The target is an antibiotic biosynthesis monooxygenase from Peptoniphilus, represented by a sequence that may be a single domain of the protein. The site is a largely helical surface, bordered by strand and loop residues, and the binder is a nanobody (VHH). All structures and outcomes come from computational prediction, and none has been measured.

Target sequence: MKFFTRKILTKENYNKALELLKELRDKSRLEQGCIYYDLYSDVDSPYTIIINEEWENLEFQQKHTQSEHFKRIVPLVAELVKEKSPLIRFDELKEIK

Starting binder: QVQLQESGGGLVQAGGSLRLSCAASGRTSSIFDMGWFRQAPGKEREFVAAIDWIDGSTNYADSVKGRFTISRDNAKNTVYLQMNSLKPEDTAVYYCAALVLYEIGDYDPYWGQGTQVTVSS

This is the structural model for those sequences.
């Protein structure tokens, strides 16, 4: 299961949020069921960090939301963001044969 | 909407104890985690403790392990922080936080107004 979200930040908050998100990434990558957890920049939206993550199933993603690093870091990042963005679930399009 | 109200802060001497409470009201059925953060003057807000609203598991910052205990009363939608062996460095505004599960969406926390804890030497 694949998830995407954007953290839209101010210039002042960007480096702090990036440090927090790097820790979240590194710890999330060690969780059971994490396929990937990646951070990207947005070339057209300065001070935006994109989170792209994949979990084997919804149970592992739910366990991720119960982790120490999630419960500690996510609220701290939320204090730094400029505006809300949705967490988007998506799947690859595949040909049906 | 979730609304959070902290109480129980105050002035206490080093080595003393305080018990903070945080009552949640509003649309509380989607709460999956509640916890405490703190912010000292001129410092960043930091994590203190959290409790899973479903299975009751707890997490603590290293600086408070063995001294602080988080607990819950689901019937009252209330979380407690028992703070023992308080030190001057525990002086901060303590904020209650609640994480809610919406369908597929961002997990933004709800925050209380904060309660001051002051530990005198």
């Amino acid at each position: 299961m694949k998830f995407f979200t954007r953290k839209i930040l101010t210039k002042e908050n960007y480096n702090k949020a990036l440090e927090l998100l790097k820790e979240l990434r590194d710890k999330s990558r060690l969780e059971q069921g994490c396929i990937y957890y990646d951070l990207y920049s947005d070339v057209d939206s300065p001070y935006t960090i994109i989170i792209n993550e994949e979990w084997e199933n919804l149970e592992f993603q739910q366990k991720h939301t119960q982790s120490e690093h999630f419960k500690r870091i996510v609220p701290l990042v939320a204090e730094l963001v400029k505006e809300k963005s949705p967490l988007i679930r998506f799947d690859e399009l595949k040909e049906i044969k | 909407q979730v609304q959070l109200q902290e109480s129980g802060g105050g002035l206490v001497q080093a080595g003393g104890s305080l018990r903070l409470s945080c009552a949640a009201s509003g649309r509380t059925s989607s709460i999956f985690d509640m916890g405490w953060f703190r912010q000292a003057p001129g410092k960043e807000r930091e994590f203190v403790a959290a409790i899973d609203w479903i299975d009751g598991s707890t997490n603590y910052a290293d600086s408070v392990k063995g001294r602080f205990t988080i607990s819950r009363d689901n019937a009252k939608n209330t979380v407690y922080l028992q703070m023992n062996s308080l030190k001057p460095e525990d002086t901060a505004v303590y904020y209650c936080a609640a994480l809610v599960l919406y369908e597929i969406g961002d997990y933004d926390p709800y925050w209380g107004q904060g309660t001051q804890v002051t530990v005198s030497s």

Numbering runs sequentially along each chain and follows no antibody scheme. At the outset, binder CDR3 residues L99, Y107 and P109 cover a mostly nonpolar patch that includes target F70, P75, A78 and L87. Binder D33 and D52 form salt bridges with target K71, while framework residues F37, R45 and W111 meet target P75, L76 and E79. Every mutation is in the binder, and each round is compared with the baseline, the best design up to that point.

Round 1. With I104P, affinity for the target will probably increase. The isoleucine in CDR3 rests against target R89, whereas the proline only grazes target P86 and L87. Binder D52 gains contact with target Q66, but binder F32 and L99 lose target T65 and F70, respectively. These contacts do not explain the gain, which might come from a stiffer loop. I104P enters the baseline.

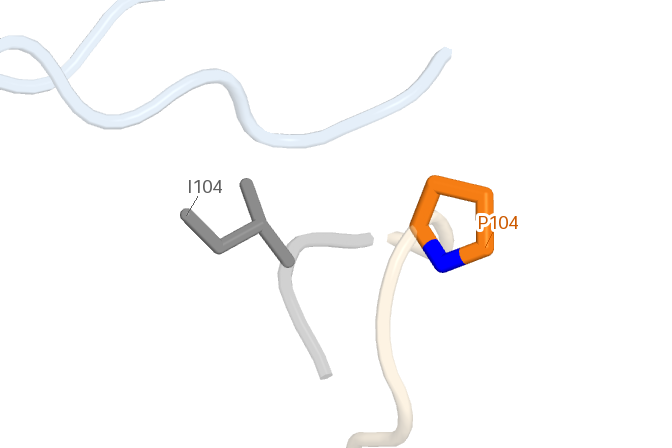
I104P with the old binder laid onto the new pose, the old side chain gray and the new one orange; target residues, blue in the close-ups, are too distant to appear here. Throughout, dashed lines are the polar contacts of just the one model drawn; the description keeps to bonds found in a majority of the models.

Round 2. The D52E+G105H+Y107W variant is predicted to be far less able to bind the target. No reliable pose emerges, so only the earlier contacts can be described. In the baseline, binder D52 pairs with target K71, G105 makes a main-chain hydrogen bond with target L87, and Y107 hydrogen-bonds to target Q61 while lying against T65, F70, V74 and L87. All the replacements are larger and may crowd the interface. The baseline stands.

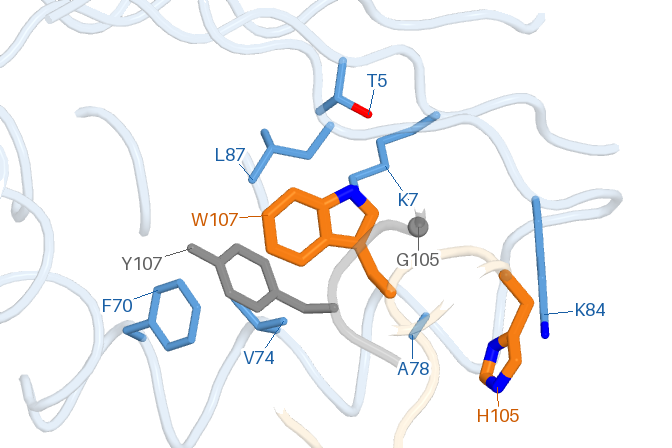
Y107W and G105H laid onto the earlier design's pose, near target F70, V74, K84 and L87.

Round 3. D33E+P104Y+D106P is expected to render the binder much less potent than the baseline. The variant cannot be placed with confidence. It lengthens the CDR1 acid paired with target K71, removes the proline at 104, and eliminates the carboxylate that engages target T5 and K7. Lost charge pairing or a reshaped CDR3 could be responsible, and the mutations are discarded.

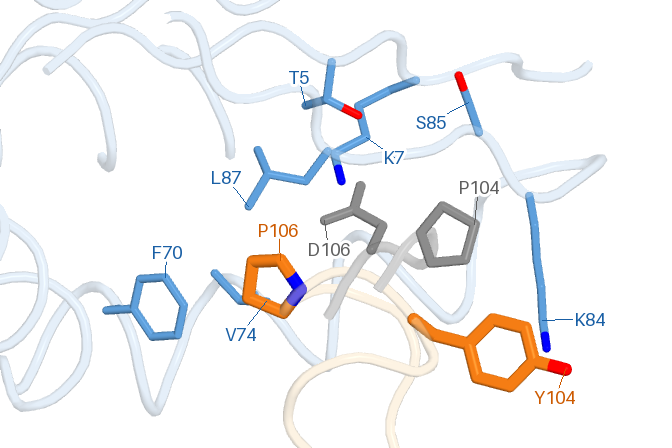
D106P and P104Y laid onto the earlier design's pose, near target T5, K7, K84 and L87.

Round 4. For G105F, the predicted verdict is a gain in binding. The glycine offers a main-chain hydrogen bond to target L87, while the phenylalanine lies against target K84, whose long aliphatic stem can suit an aromatic ring. Binder F32 recovers target T65, L99 reaches target V74, and D55 hydrogen-bonds to target Q66. The added contacts apparently outweigh the losses, which include the hydrogen bond from binder Y107 to target Q61. G105F is carried forward.

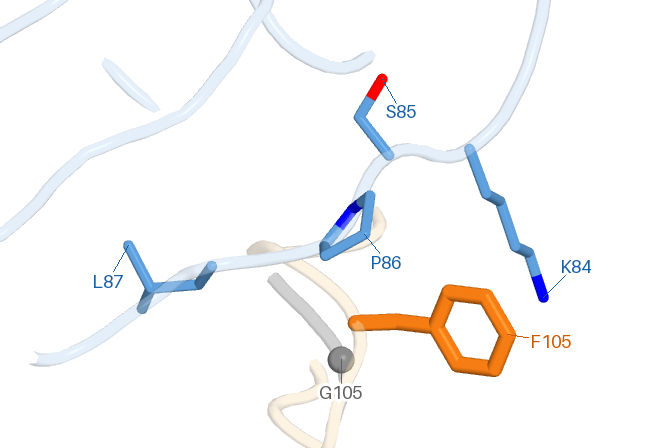
G105F beside target K84, S85, P86 and L87.

Round 5. Next to the baseline, the D52N+L99I+P104D variant is modelled as binding far worse. The neutral N52 in CDR2 gives up the salt bridge to target K71. I99 keeps target P75 but loses V74, and D104 lacks the main-chain hydrogen bond that the proline now makes with target L87. Binder F105 finds target F3 and L58, evidently without compensating. No single mutation can be blamed from this round, and none is kept.

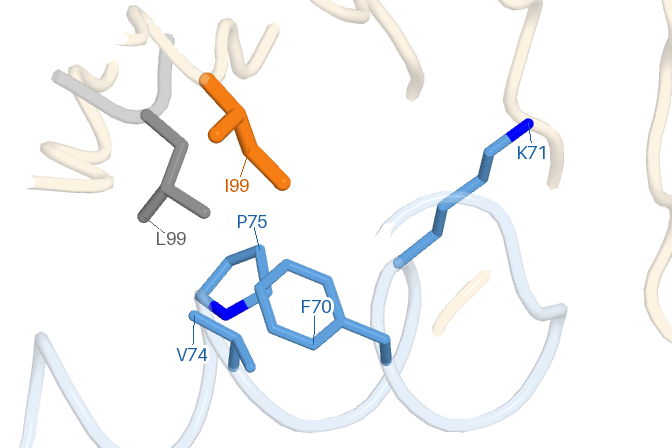
L99I among target F70, K71, V74 and P75.

Round 6. With D55G+S57N+Y107F, affinity will probably fall sharply. The prediction yields no dependable complex. D55G removes a CDR2 hydrogen bond to target Q66, and S57N enlarges a residue that only brushes the same glutamine. Y107F retains the ring that meets target F70, V74 and L87 but drops its hydroxyl. The missing polar groups may matter, though their effects are not separated. The baseline is unchanged.

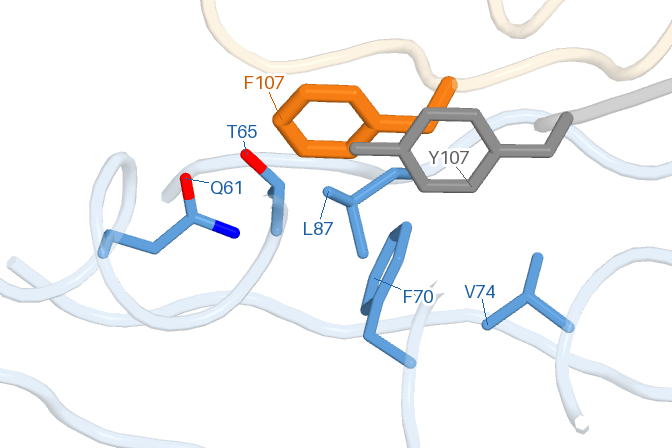
Y107F with target Q61, T65, F70, V74 and L87.

Round 7. The D55E+F105R+Y107F variant is predicted to be much less able to bind. Its pose is also unresolved. F105R puts a positive charge where the ring meets target K84, which could cause repulsion, and D55E lengthens the hydrogen-bond partner of target Q66. Y107F is shared with round 6, which casts suspicion on it without isolating it. The variant is set aside.

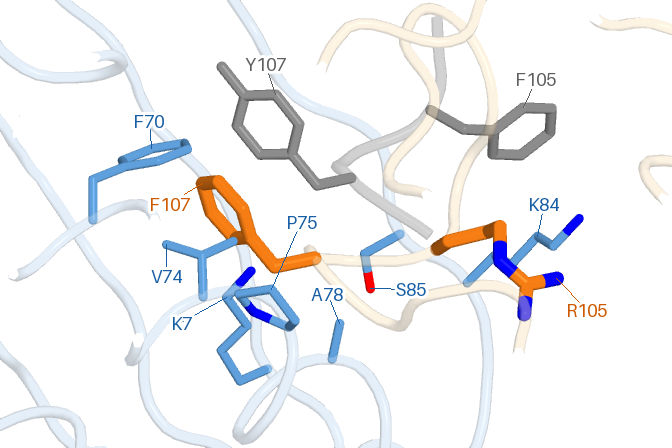
Y107F and F105R laid onto the earlier design's pose, near target K7, F70, V74 and K84.

Round 8. L99I is expected to make the binder far less potent than the baseline. The leucine sits against target V74 and P75, and with isoleucine no trustworthy pose is found. The two side chains are equal in size, but isoleucine branches closer to the backbone, a shape that apparently fits poorly among these particular neighbours. The baseline keeps leucine.

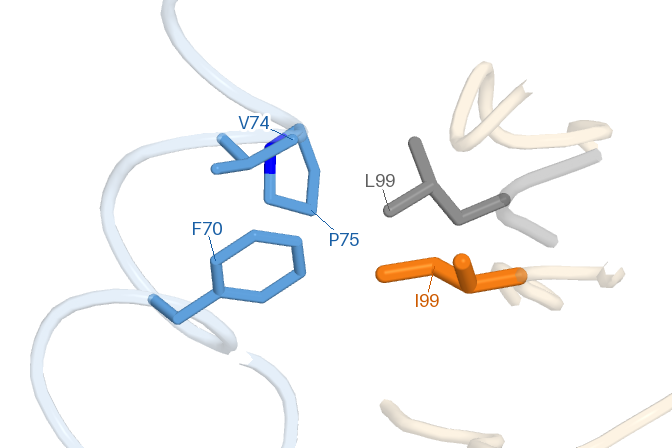
L99I near target F70, V74 and P75.

Round 9. For F32Q+L99I+P109V, the computed verdict is a gain in binding. The pose shifts. In CDR1, nonpolar contact with target T65 and F70 gives way to a glutamine that hydrogen-bonds to the side chain and backbone of T65 and touches Q66. Binder I99 now meets target F70 and P75, and V109 covers target P75 as well as A78. Binder R45 adds contact with target L76 and E79, and F105 reaches target F3, although the salt bridge from binder D33 to target K71 is lost.

Since L99I alone is strongly unfavorable in this same baseline, its effect seems to depend on the accompanying mutations, perhaps through the new pose. All three are carried forward together.

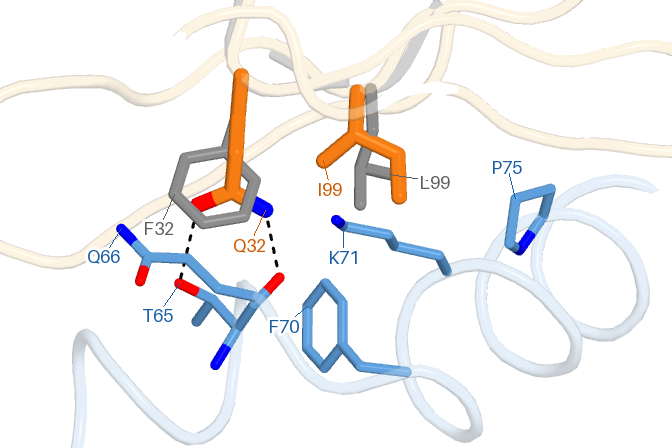
F32Q and L99I, with the old binder laid onto the new pose, beside target T65, Q66, F70, K71 and P75.

Round 10. Next to the baseline, the D52N variant is predicted to bind about equally well. The asparagine loses the salt bridge to target K71 and keeps only a marginal contact. Binder D33, however, resumes its own salt bridge with that lysine, and binder A50 moves against it. One acidic partner may therefore be enough for target K71. The mutation is not adopted in this round.

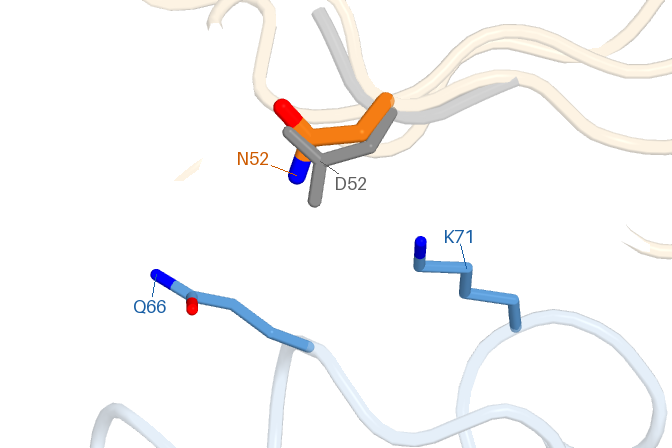
D52N beside target Q66 and K71.

Round 11. With Q32R+D52I+Y107L, affinity will probably drop steeply. R32 still hydrogen-bonds to target T65 but no longer to its backbone. I52 touches target Q66 and K71 without offering a countercharge, and the smaller L107 holds target F70 but not V74. Thinner nonpolar coverage and lost polar contacts plausibly both contribute. The baseline stands.

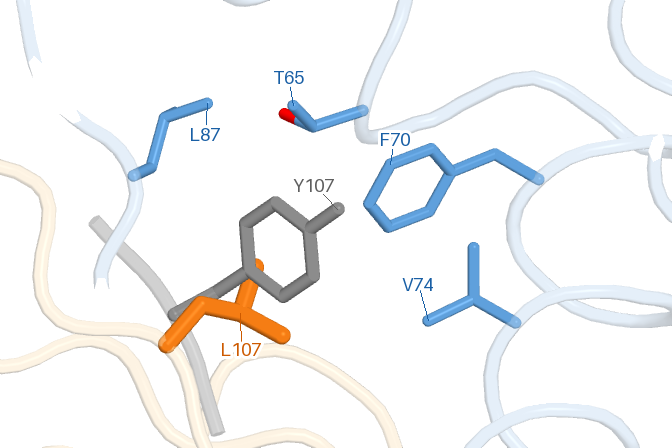
Y107L with target T65, F70, V74 and L87.

Round 12. The D52N+Y102R+E103S variant is predicted to be better able to bind the target. Binder D33 again takes over the salt bridge to target K71, and the backbone of binder P104 gains a hydrogen bond to target Q62. Neither Y102 nor E103 has a stable target contact beforehand; afterwards R102 only skims target P86, and S103 still has none. Because D52N alone is neutral, the gain probably involves one or both CDR3 mutations, perhaps through loop shape or charge. All three join the baseline.

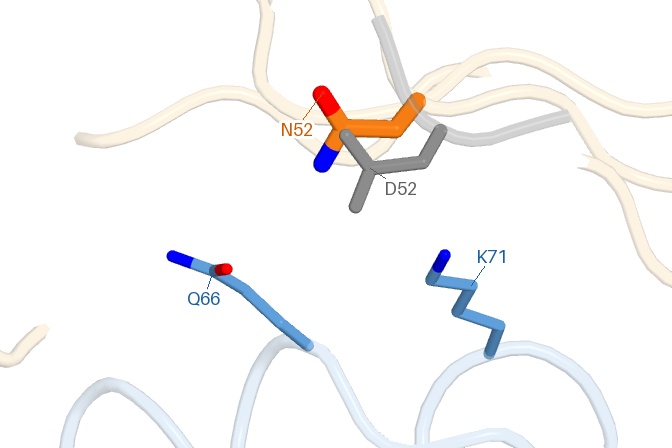
D52N with target Q66 and K71.

Round 13. V109Y is expected to leave the binder much less potent than the baseline. The valine fits against target P75 and A78, whereas the tyrosine touches V74 and A78 and loses P75. Binder I99 also exchanges target F70 for K71. The large ring probably disturbs a close fit to the helix that the more compact proline and valine allow. Valine is retained.

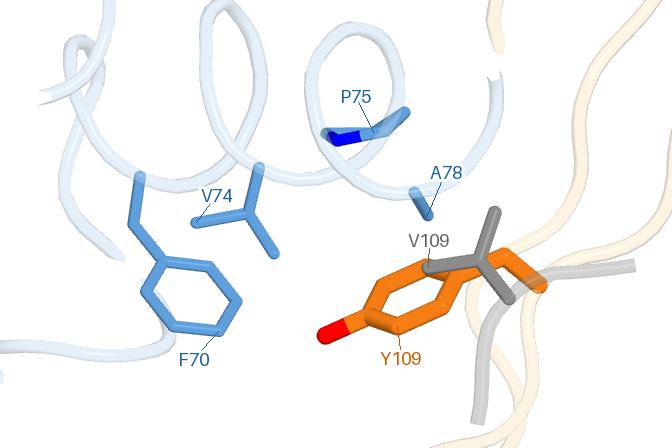
V109Y among target F70, V74, P75 and A78.

Round 14. For I99L+R102K+Y107R, the predicted verdict is a large loss of binding. No credible pose is obtained. Y107R brings a charge to the nonpolar surface of target F70 and V74, a likely penalty. I99L also alters the other binder residue on target F70, while R102K changes a position with little contact, so the cause is not isolated. The baseline is unchanged.

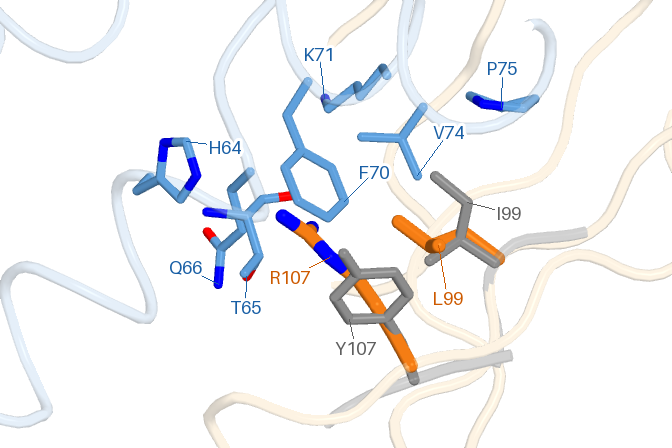
Y107R and I99L laid onto the earlier design's pose, near target F70, K71, V74 and P75.

Round 15. Next to the baseline, the F105S variant is modelled as binding worse. By now the phenylalanine lies against target F3 and R89, and its backbone hydrogen-bonds to target Q61. Serine keeps only the F3 contact. Binder S57 gains hydrogen bonds to target K71, but binder D33 loses its salt bridge there and Q32 its bond to the target T65 backbone. A broad ring seems to help seat the loop against the strand residues. Phenylalanine stays.

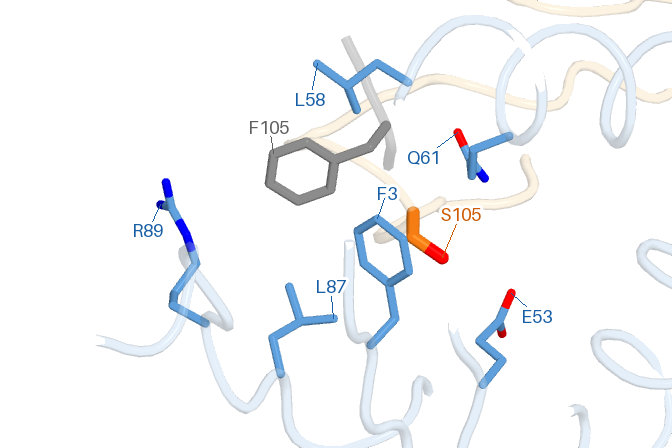
F105S with target F3, L58, Q61, L87 and R89.

Round 16. With Y110M, affinity will probably stay about the same. Both side chains at this CDR3 position make only glancing contact with target K84, and the sole change elsewhere is that binder D108 settles against that lysine. The position appears peripheral, and the baseline keeps tyrosine.

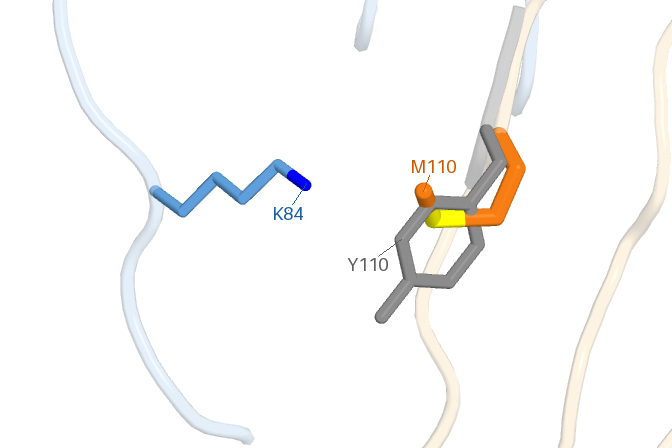
Y110M beside target K84.

Round 17. The Q32H+N59Q+Y107W variant is predicted to be far less able to bind. H32 touches target Q66 but lacks the hydrogen bond to the T65 backbone. Q59 keeps its contact with target E68 and adds a bond to that residue's backbone, while W107 retains target F70 but loses V74. The backbone bonds from binder P104 and F105 to target Q62 and Q61 also disappear, suggesting that CDR3 is displaced, possibly by the larger ring. The variant is discarded.

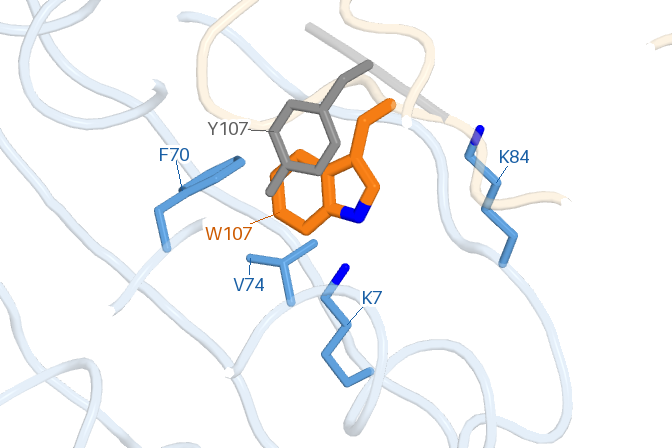
Y107W with target K7, F70, V74 and K84.

Round 18. Q32P is expected to render the binder far less potent than the baseline. The glutamine hydrogen-bonds to the backbone of target T65, whereas the proline has no lasting target contact, and binder A50 leaves target K71. Proline has no hydrogen-bond donor and restricts the backbone, so it may both remove an anchor and distort CDR1. Glutamine is retained.

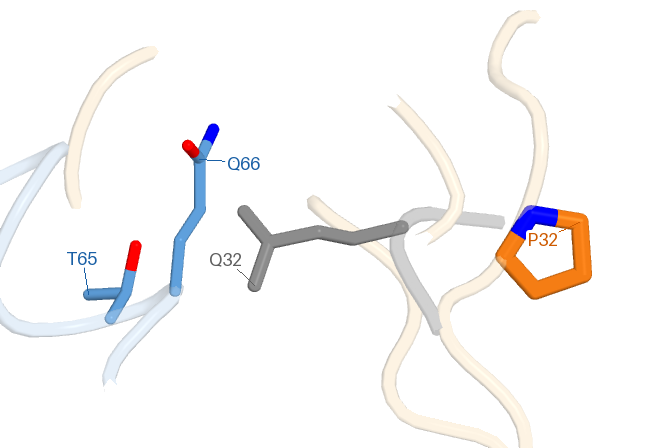
Q32P beside target T65 and Q66.

The best design overall is that of round 12, which carries F32Q+D52N+L99I+Y102R+E103S+I104P+G105F+P109V. It is predicted to bind far better than the starting nanobody, and its interface is modelled with confidence.

Final binder: QVQLQESGGGLVQAGGSLRLSCAASGRTSSIQDMGWFRQAPGKEREFVAAINWIDGSTNYADSVKGRFTISRDNAKNTVYLQMNSLKPEDTAVYYCAAIVLRSPFDYDVYWGQGTQVTVSS

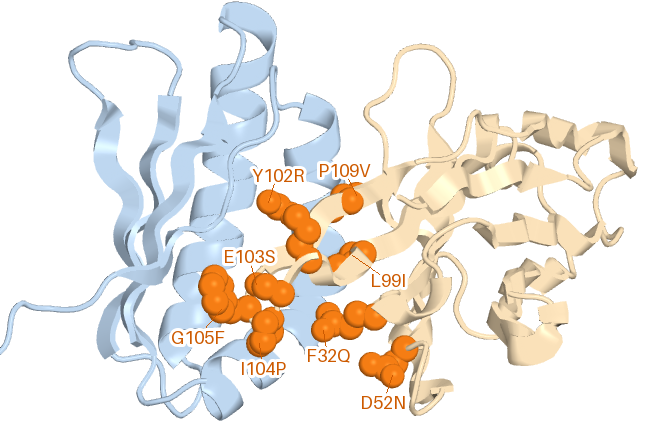
The whole final complex, with the target pale blue, the binder pale orange and side chains that differ from the start as orange spheres.

The predictions favor a binder that covers target F70, V74, P75 and A78 with closely fitting side chains at CDR3 positions 99, 107 and 109. Isoleucine at 99 is favored only in combination with Q32 and V109, and position 109 suits a compact nonpolar residue. Tyrosine is the safest choice at 107, since every variant replacing it fares far worse, although each also carries other mutations. Proline at 104 and phenylalanine at 105 are each favored individually, with the ring finally facing target F3 and R89 and the adjoining backbone bonding to target Q61 and Q62.

Around this core, the predictions favor glutamine at binder 32 to hydrogen-bond with target T65, and an acid at binder 33 or 52 to pair with target K71. Framework residues F37, F47, R45 and W111, never varied here, complete the interface against target R72, P75, L76 and E79, with R45 and E79 forming a salt bridge. Binder position 110 tolerates methionine. The changes to avoid, as modelled, are proline at 32, a bulky ring at 109, a small side chain at 105, and reshaping position 99 without regard to its neighbours.